Interviewer: The target is the ribosomal processing cysteine protease Prp from Lachnospiraceae: MPSVVFLYSERSETGMIHVKIRPDGLSVDGHAGAGPYGHDIVCAAVSALTFTLEAALRELSQDGIESCTEPAGHVSVKWQKLSDTGRAYVDAWFLGICMVANSYNCITFV

The starting antibody Fv, numbered sequentially along each chain, is: VH: QVQLQESGGGLVNLGGSMTLSCVASGFYFQFYMMSWVRQTPEKTLELVAAIQMLEGGPYYPDTLKGRVTISRDNAKKTLYLQMSSLNFEDTALYYCARLGPIYGEMQYWGQGTTVTVSS VL: DIELTQSPPSLPVSLGDQVSISCRSSQSLEDEDGISLLHWYLQKPGQSPKLVIYKVDDRYSGVPDRFSGSGSGTDFTLKISRVAAEDLGLYFCSQVTEESLTFGSGTKLEIK

Computed backbone of the complex, before any changes:
Amino acid sequence: MPSVVFLYSERSETGMIHVKIRPDGLSVDGHAGAGPYGHDIVCAAVSALTFTLEAALRELSQDGIESCTEPAGHVSVKWQKLSDTGRAYVDAWFLGICMVANSYNCITFV
Amino acid sequence: QVQLQESGGGLVNLGGSMTLSCVASGFYFQFYMMSWVRQTPEKTLELVAAIQMLEGGPYYPDTLKGRVTISRDNAKKTLYLQMSSLNFEDTALYYCARLGPIYGEMQYWGQGTTVTVSS
Amino acid sequence: DIELTQSPPSLPVSLGDQVSISCRSSQSLEDEDGISLLHWYLQKPGQSPKLVIYKVDDRYSGVPDRFSGSGSGTDFTLKISRVAAEDLGLYFCSQVTEESLTFGSGTKLEIK
């Protein structure tokens, strides 16, 4: 199935960062905990990308979003409709996630 | 400038095999889902195959499974389609297309390469 | 697979007309969050298809605002408020679901 939501099988791994993308939002899970080589670097990179996206959507494109940072190690951002500028920010976030995933084996797309 | 250029089409015999190529430029090819879409002589569009970004896996419609293989060479920025057991219904113009990461819309299409199956 | 049926199959028009093209799916396109990934493409004569509208009602970059999309569930519409010569050609809707990615039967927009 070609998918706007990534169809990777979730690996059963403690320490992997799980990235979920849906048409109306995205989430990242697994910021904390032990993991493969580079996990802490990847957690920092993914967090920076995700919080920058949230800020860009809220403040730069002024898109209506809801975000949640609970429970610990979880971040989600949801929207109903994105402006053209907001869409570009989400695309940029996705490219950033892919660049990290290409360099480190710490990310699973769910 | 995003560019996609298909090649490898031509005349093939019934039951034969063919490999199509699509060379990409102007973007980070490895970070995008890619697809092959064909247009029949009746102008119907059909997805033939899709492939995930990076080292991700392929997708095939049920009607084509077993005789179509999509692959990518990220270093060469090239998408491939291998087709076997060709029949007359495979006669079409074959497009390479890049899918958007979130919504799966095909923002960029190549010019197409024509496959004609004859007896 | 999800079938998309477009109507009319051929739509003769005069320049400046307002027109609507229908796309009807064999089953609901809504995902669990109520989102439908229904896209519209235009193929001008001798050209590759080009994206016009994505996600039901979002115009792609560079598409004039005379194009609009609407609909939900199984029934979707592309509207052109003032048809220009560059709008003529073959229109396809397309859907993306976890099941499949399919294209509509097509609507040819042509001069009377």

Designer: All structures and outcomes here are computed predictions, not experimental measurements.

Interviewer: Consider heavy-chain L54I, where leucine rests against target Asn102. Does it raise, lower or preserve predicted binding?

Designer: It lowers it. Isoleucine only grazes Asn102, and light-chain Asp33 loses its salt bridge to target Arg22. Branching nearer the backbone probably fits less well, so leucine stays.

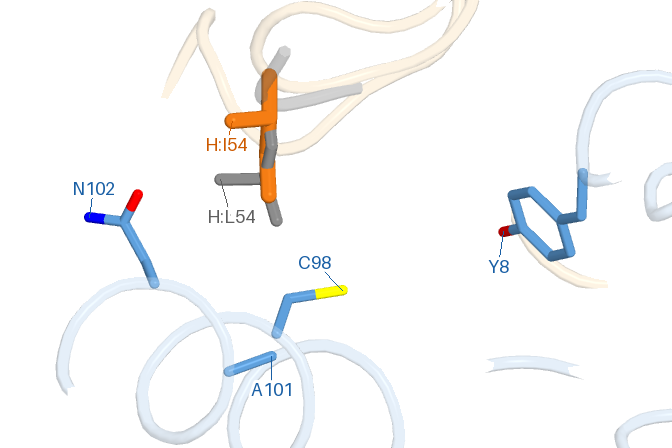
Heavy-chain L54I, with the old side chain gray, the new one orange, and target residues including Cys98 and Asn102 blue. The close-ups each come from a single predicted structure, whose polar contacts are dashed; only those that persist from model to model count as bonds in the text.

Interviewer: Heavy-chain Glu105 forms a salt bridge with target Arg87. Does E105D push predicted affinity up or down?

Designer: Up, making this the current lead. Aspartate keeps the bridge, light-chain Tyr54 now meets Arg87, and light-chain Asp57 gains a backbone hydrogen bond to target Lys81. The shorter acid may draw the light chain closer.

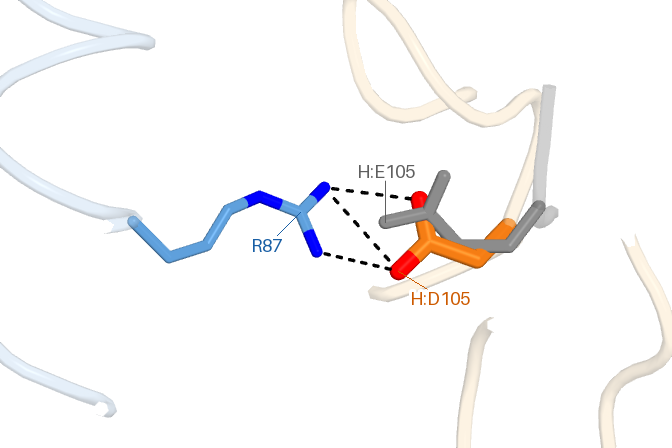
Heavy-chain E105D beside target Arg87.

Interviewer: Heavy-chain Ile102 contacts target Ile21, and light-chain Leu37 contacts target Pro23. Does heavy-chain I102Y + light-chain L37F tighten or loosen the modelled complex?

Designer: It loosens it greatly. Both contacts persist, and tyrosine adds target Val90, Phe94 and hydrogen bonds to Asp91. However, light-chain Asp31 and Asp57 lose salt bridges. The extra bulk may displace the light chain, though neither substitution can be blamed alone.

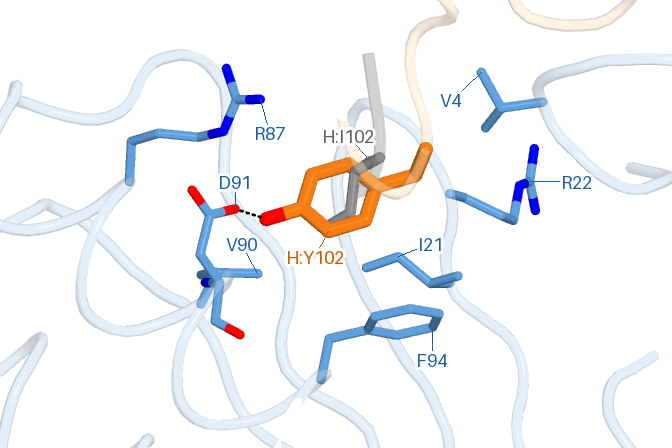
Heavy-chain I102Y among target Ile21, Val90, Asp91 and Phe94.

Interviewer: Light-chain Asp31 and Asp33 pair with target Arg22, with Asp33 also near the like-charged target Asp24. Does D31N + D33E give better predicted affinity than the current lead?

Designer: No, about equal. Both bridges disappear, asparagine skims target Pro23, and glutamate lies against Asp24. Those bridges may contribute little overall.

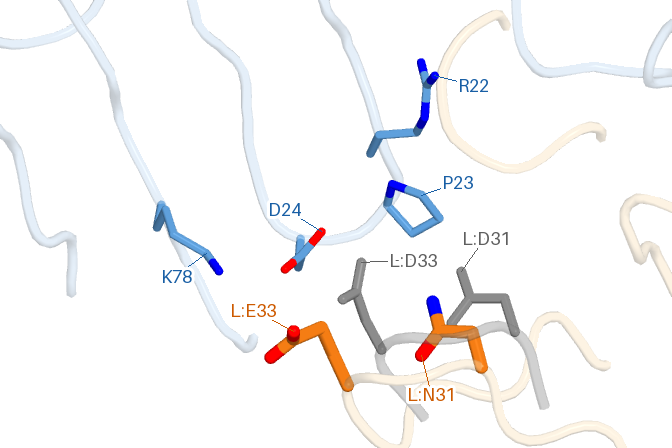
Light-chain D31N + D33E near target Arg22, Pro23 and Asp24.

Interviewer: Heavy-chain Pro58 just brushes target Pro2. Is P58L predicted to make a better or worse binder?

Designer: Neither; it stays comparable. Leucine finds no lasting contact, so its hydrophobic surface probably goes unused.

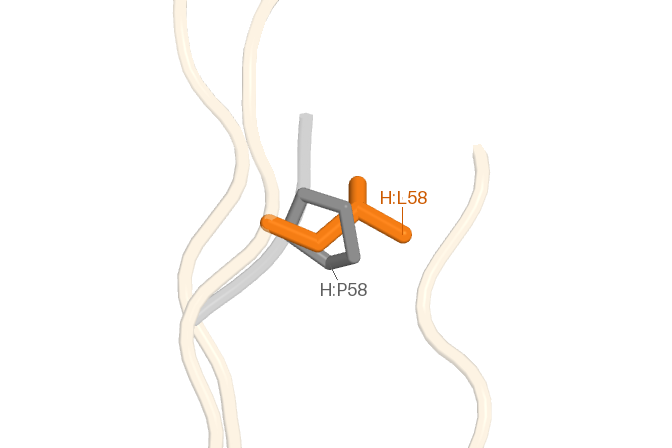
Heavy-chain P58L, with no target residue close enough to draw.

Interviewer: Consider heavy-chain P101F, where proline sits against target Asp91 and Phe94. Does it raise, lower or preserve predicted binding?

Designer: It raises it, and joins E105D in the current lead. Phenylalanine keeps both contacts and reaches target Leu95, probably burying more of this helix's hydrophobic face.

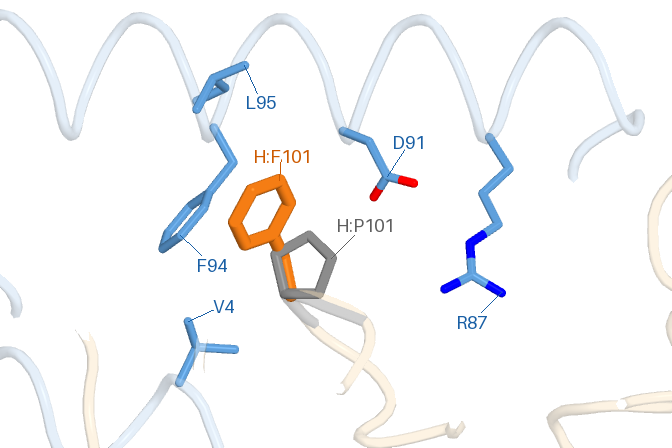
Heavy-chain P101F with target Asp91, Phe94 and Leu95.

Interviewer: Light-chain Ser61 grazes target Asp84, and light-chain Glu98 grazes target Met1 and Phe6. Does S61N + E98W move predicted affinity up or down?

Designer: Neither direction, it seems. Asparagine only skims Asp84 and tryptophan Met1, so the large ring apparently buries little. Light-chain Asp31 and Asp33 lose their bridges to target Arg22, again without evident net cost.

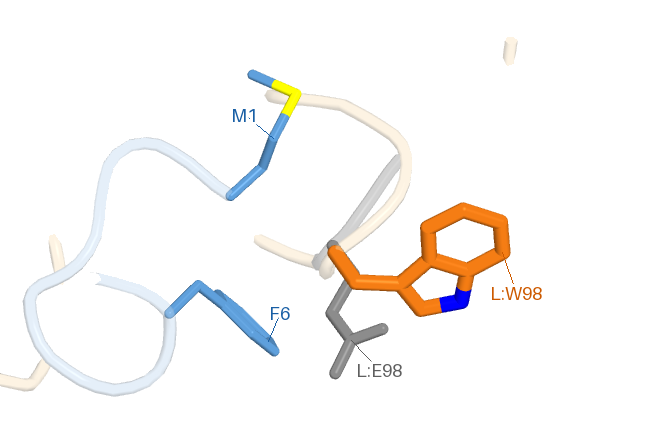
Light-chain E98W near target Met1 and Phe6.

Interviewer: Does light-chain E98P, replacing that same glutamate, tighten or loosen the modelled complex?

Designer: Neither; it holds about as well. Proline makes no stable contact, suggesting that glutamate's faint ones are dispensable.

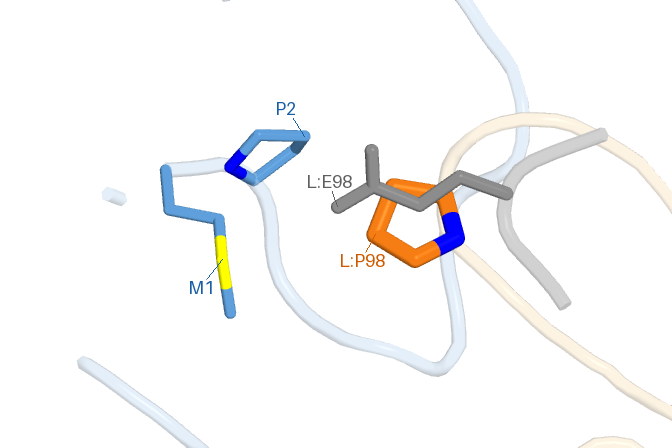
Light-chain E98P near target Met1 and Pro2.

Interviewer: Heavy-chain Tyr32 brushes target Leu95. Heavy-chain Tyr103 lies against target Pro23 and Arg87, hydrogen-bonding to the Pro23 backbone. Does Y32F + Y103Q improve predicted affinity?

Designer: No, it is poorer. Phenylalanine loses touch with the target, glutamine scarcely reaches Arg87, and light-chain Asp31 loses its bridge. Removing the Tyr103 ring is the likelier cause, although this variant does not isolate it.

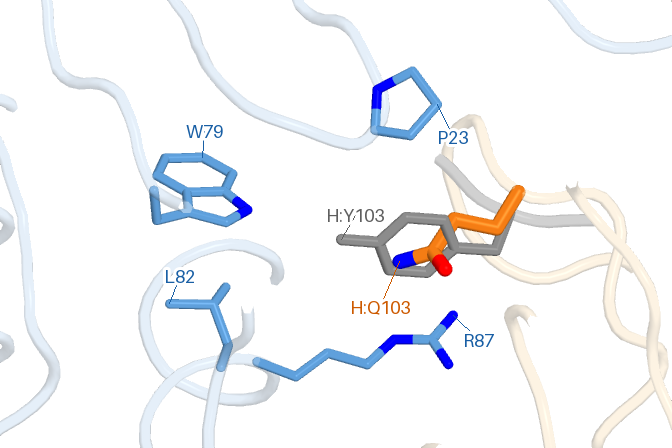
Heavy-chain Y103Q with target Pro23 and Arg87.

Interviewer: Is light-chain S61H, at the serine bordering target Asp84, expected to make a better or worse binder?

Designer: Neither; it stays comparable. Histidine hardly engages Asp84 either, suggesting a peripheral position. Heavy-chain Gln52 and Met53 pick up target Tyr8 without clear benefit.

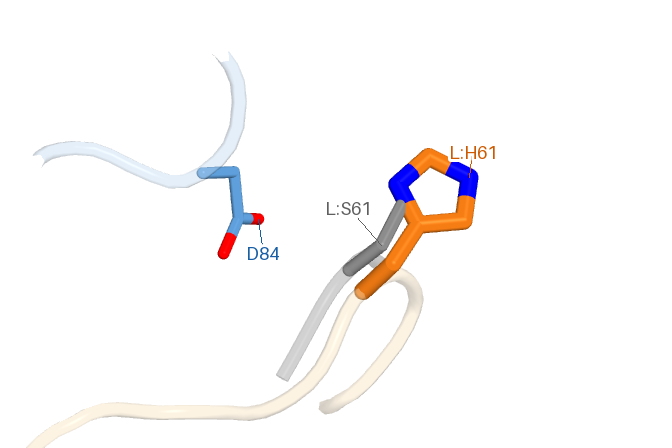
Light-chain S61H beside target Asp84.

Interviewer: Consider heavy-chain F31Y + L99Q. Phenylalanine covers target Leu95, Cys98, Met99 and Asn102, while leucine has no lasting partner. Is predicted binding raised, lowered or preserved?

Designer: Preserved. Tyrosine keeps that packing and hydrogen-bonds to Asn102, while glutamine bonds to the backbone of target Pro2. These bonds may merely repay the cost of taking polar groups out of water.

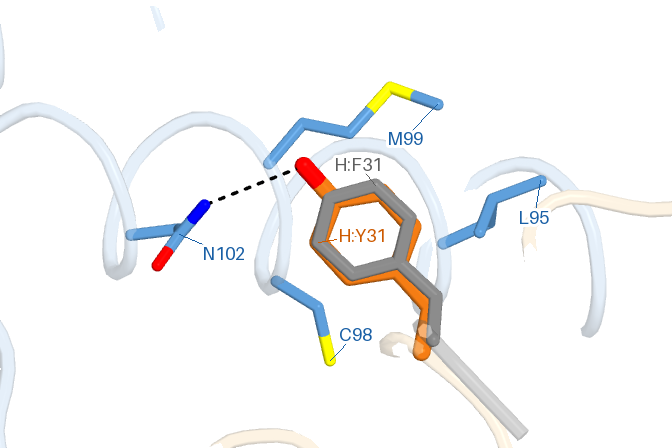
Heavy-chain F31Y with target Leu95, Cys98, Met99 and Asn102.

Interviewer: Heavy-chain Phe101 contacts target Asp91, Phe94 and Leu95; light-chain Leu101 has no stable contact. Does heavy-chain F101Y + light-chain L101R push predicted affinity up or down?

Designer: Neither, it seems. Tyrosine keeps the same partners, and arginine only brushes target Pro2 and Ser3. Either aromatic ring appears to suit the helix.

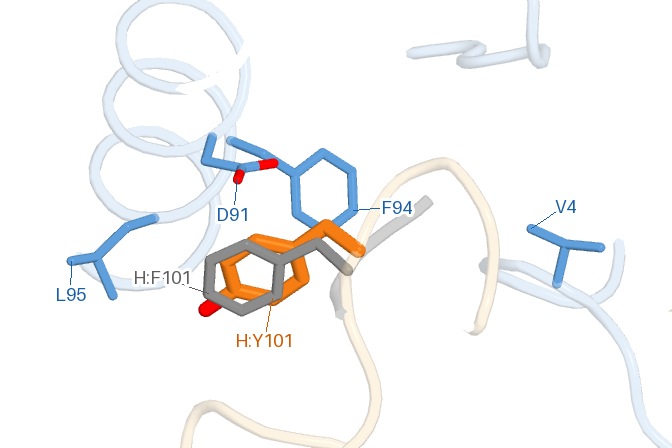
Heavy-chain F101Y with target Asp91, Phe94 and Leu95.

Interviewer: Light-chain Asp33 and Asp57 form salt bridges with target Arg22 and Lys81, respectively. Does D33Q + D57Q tighten or loosen the modelled complex?

Designer: Neither. Gln33 hydrogen-bonds to Arg22, Gln57 grazes Lys81, and light-chain Glu32 loses its Arg22 bridge too. Relieving repulsion from target Asp24 may offset the losses.

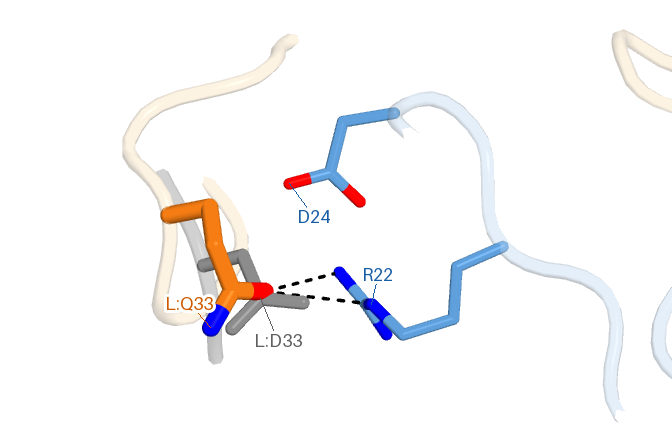
Light-chain D33Q near target Arg22 and Asp24.

Interviewer: Heavy-chain Y103D + light-chain T97M replaces the tyrosine on target Pro23 and Arg87 and a threonine skimming target Met1. Is predicted affinity better than the current lead's?

Designer: No, poorer. Aspartate forms a salt bridge with Arg87 but gives up Pro23, and methionine finds no steady partner. Bridges to target Arg22 also break. Both variants removing Tyr103 fare worse, suggesting that its ring matters, though each carries another substitution.

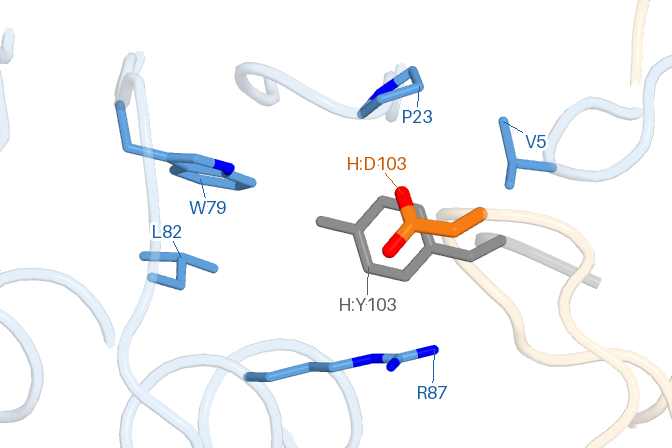
Heavy-chain Y103D with target Pro23 and Arg87.

Interviewer: Heavy-chain Met53 rests on target Phe94, while heavy-chain Gly104 makes no lasting contact. Is M53F + G104L predicted to make a better or worse binder?

Designer: A better binder, and it becomes the current lead. Phenylalanine spans target Phe94, Cys98 and Phe109, while leucine brushes target Ser3, Val4 and Phe6. Heavy-chain Tyr32 and Met33 gain packing on target Leu95 and Leu7, respectively. Broader hydrophobic contact probably outweighs losing the heavy-chain Tyr103 hydrogen bond and bridges to target Arg22, but the credit belongs to the pair.

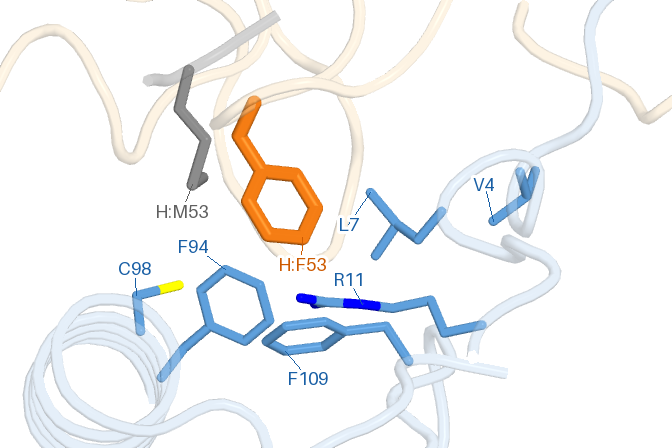
Heavy-chain M53F among target Phe94, Cys98 and Phe109.

Interviewer: Consider heavy-chain Q107E + light-chain E98D. The glutamine grazes target Arg87, and the original glutamate now skims target Met1 and Pro2. Is predicted binding raised, lowered or preserved?

Designer: Preserved. Glu107 makes no stable contact, Asp98 just reaches target Ser3, and heavy-chain Met33 leaves target Leu7. Neither acid forms a salt bridge, which may explain the indifference.

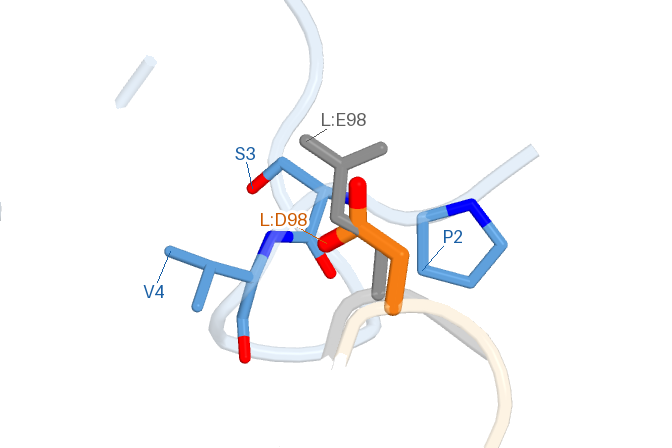
Light-chain E98D near target Pro2, Ser3 and Val4.

Interviewer: Light-chain Ser36 has no steady hold on the target. Does S36F push predicted affinity up or down?

Designer: Neither direction. Phenylalanine also seems out of reach. Light-chain Tyr54 gains a hydrogen bond to target Asp84, without apparent benefit.

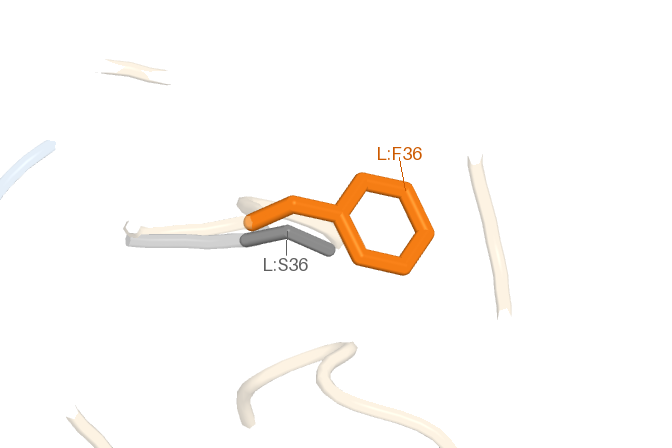
Light-chain S36F, with no target residue near enough to show.

Interviewer: Which design comes out best overall?

Designer: The one carrying heavy-chain M53F + P101F + G104L + E105D, with the light chain unchanged. It is predicted to bind far better than the start, and its interface is modelled with confidence.

Its sequence is: VH: QVQLQESGGGLVNLGGSMTLSCVASGFYFQFYMMSWVRQTPEKTLELVAAIQFLEGGPYYPDTLKGRVTISRDNAKKTLYLQMSSLNFEDTALYYCARLGFIYLDMQYWGQGTTVTVSS VL: DIELTQSPPSLPVSLGDQVSISCRSSQSLEDEDGISLLHWYLQKPGQSPKLVIYKVDDRYSGVPDRFSGSGSGTDFTLKISRVAAEDLGLYFCSQVTEESLTFGSGTKLEIK

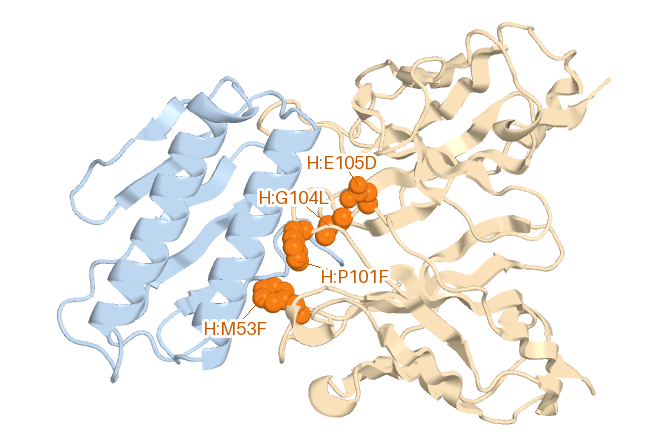
The final complex, with the target pale blue, the binder pale orange and side chains differing from the start as orange spheres.

Interviewer: What does this target want from a binder?

Designer: The predictions favor hydrophobic coverage of the target helix around Phe94, Leu95 and Cys98, using aromatic rings at heavy-chain positions 31, 101 and 53, the last accompanied by Leu104. Around target Pro23 and Arg87, they favor heavy-chain Tyr103 and a short acid at 105, and beside target Asn102 they prefer heavy-chain Leu54 to isoleucine.

They argue against trading heavy-chain Tyr103 for a smaller polar residue, or enlarging heavy-chain Ile102 and light-chain Leu37 together. Extra hydrogen bonds, salt bridges to target Arg22 and most substitutions at the rim offer little predicted gain.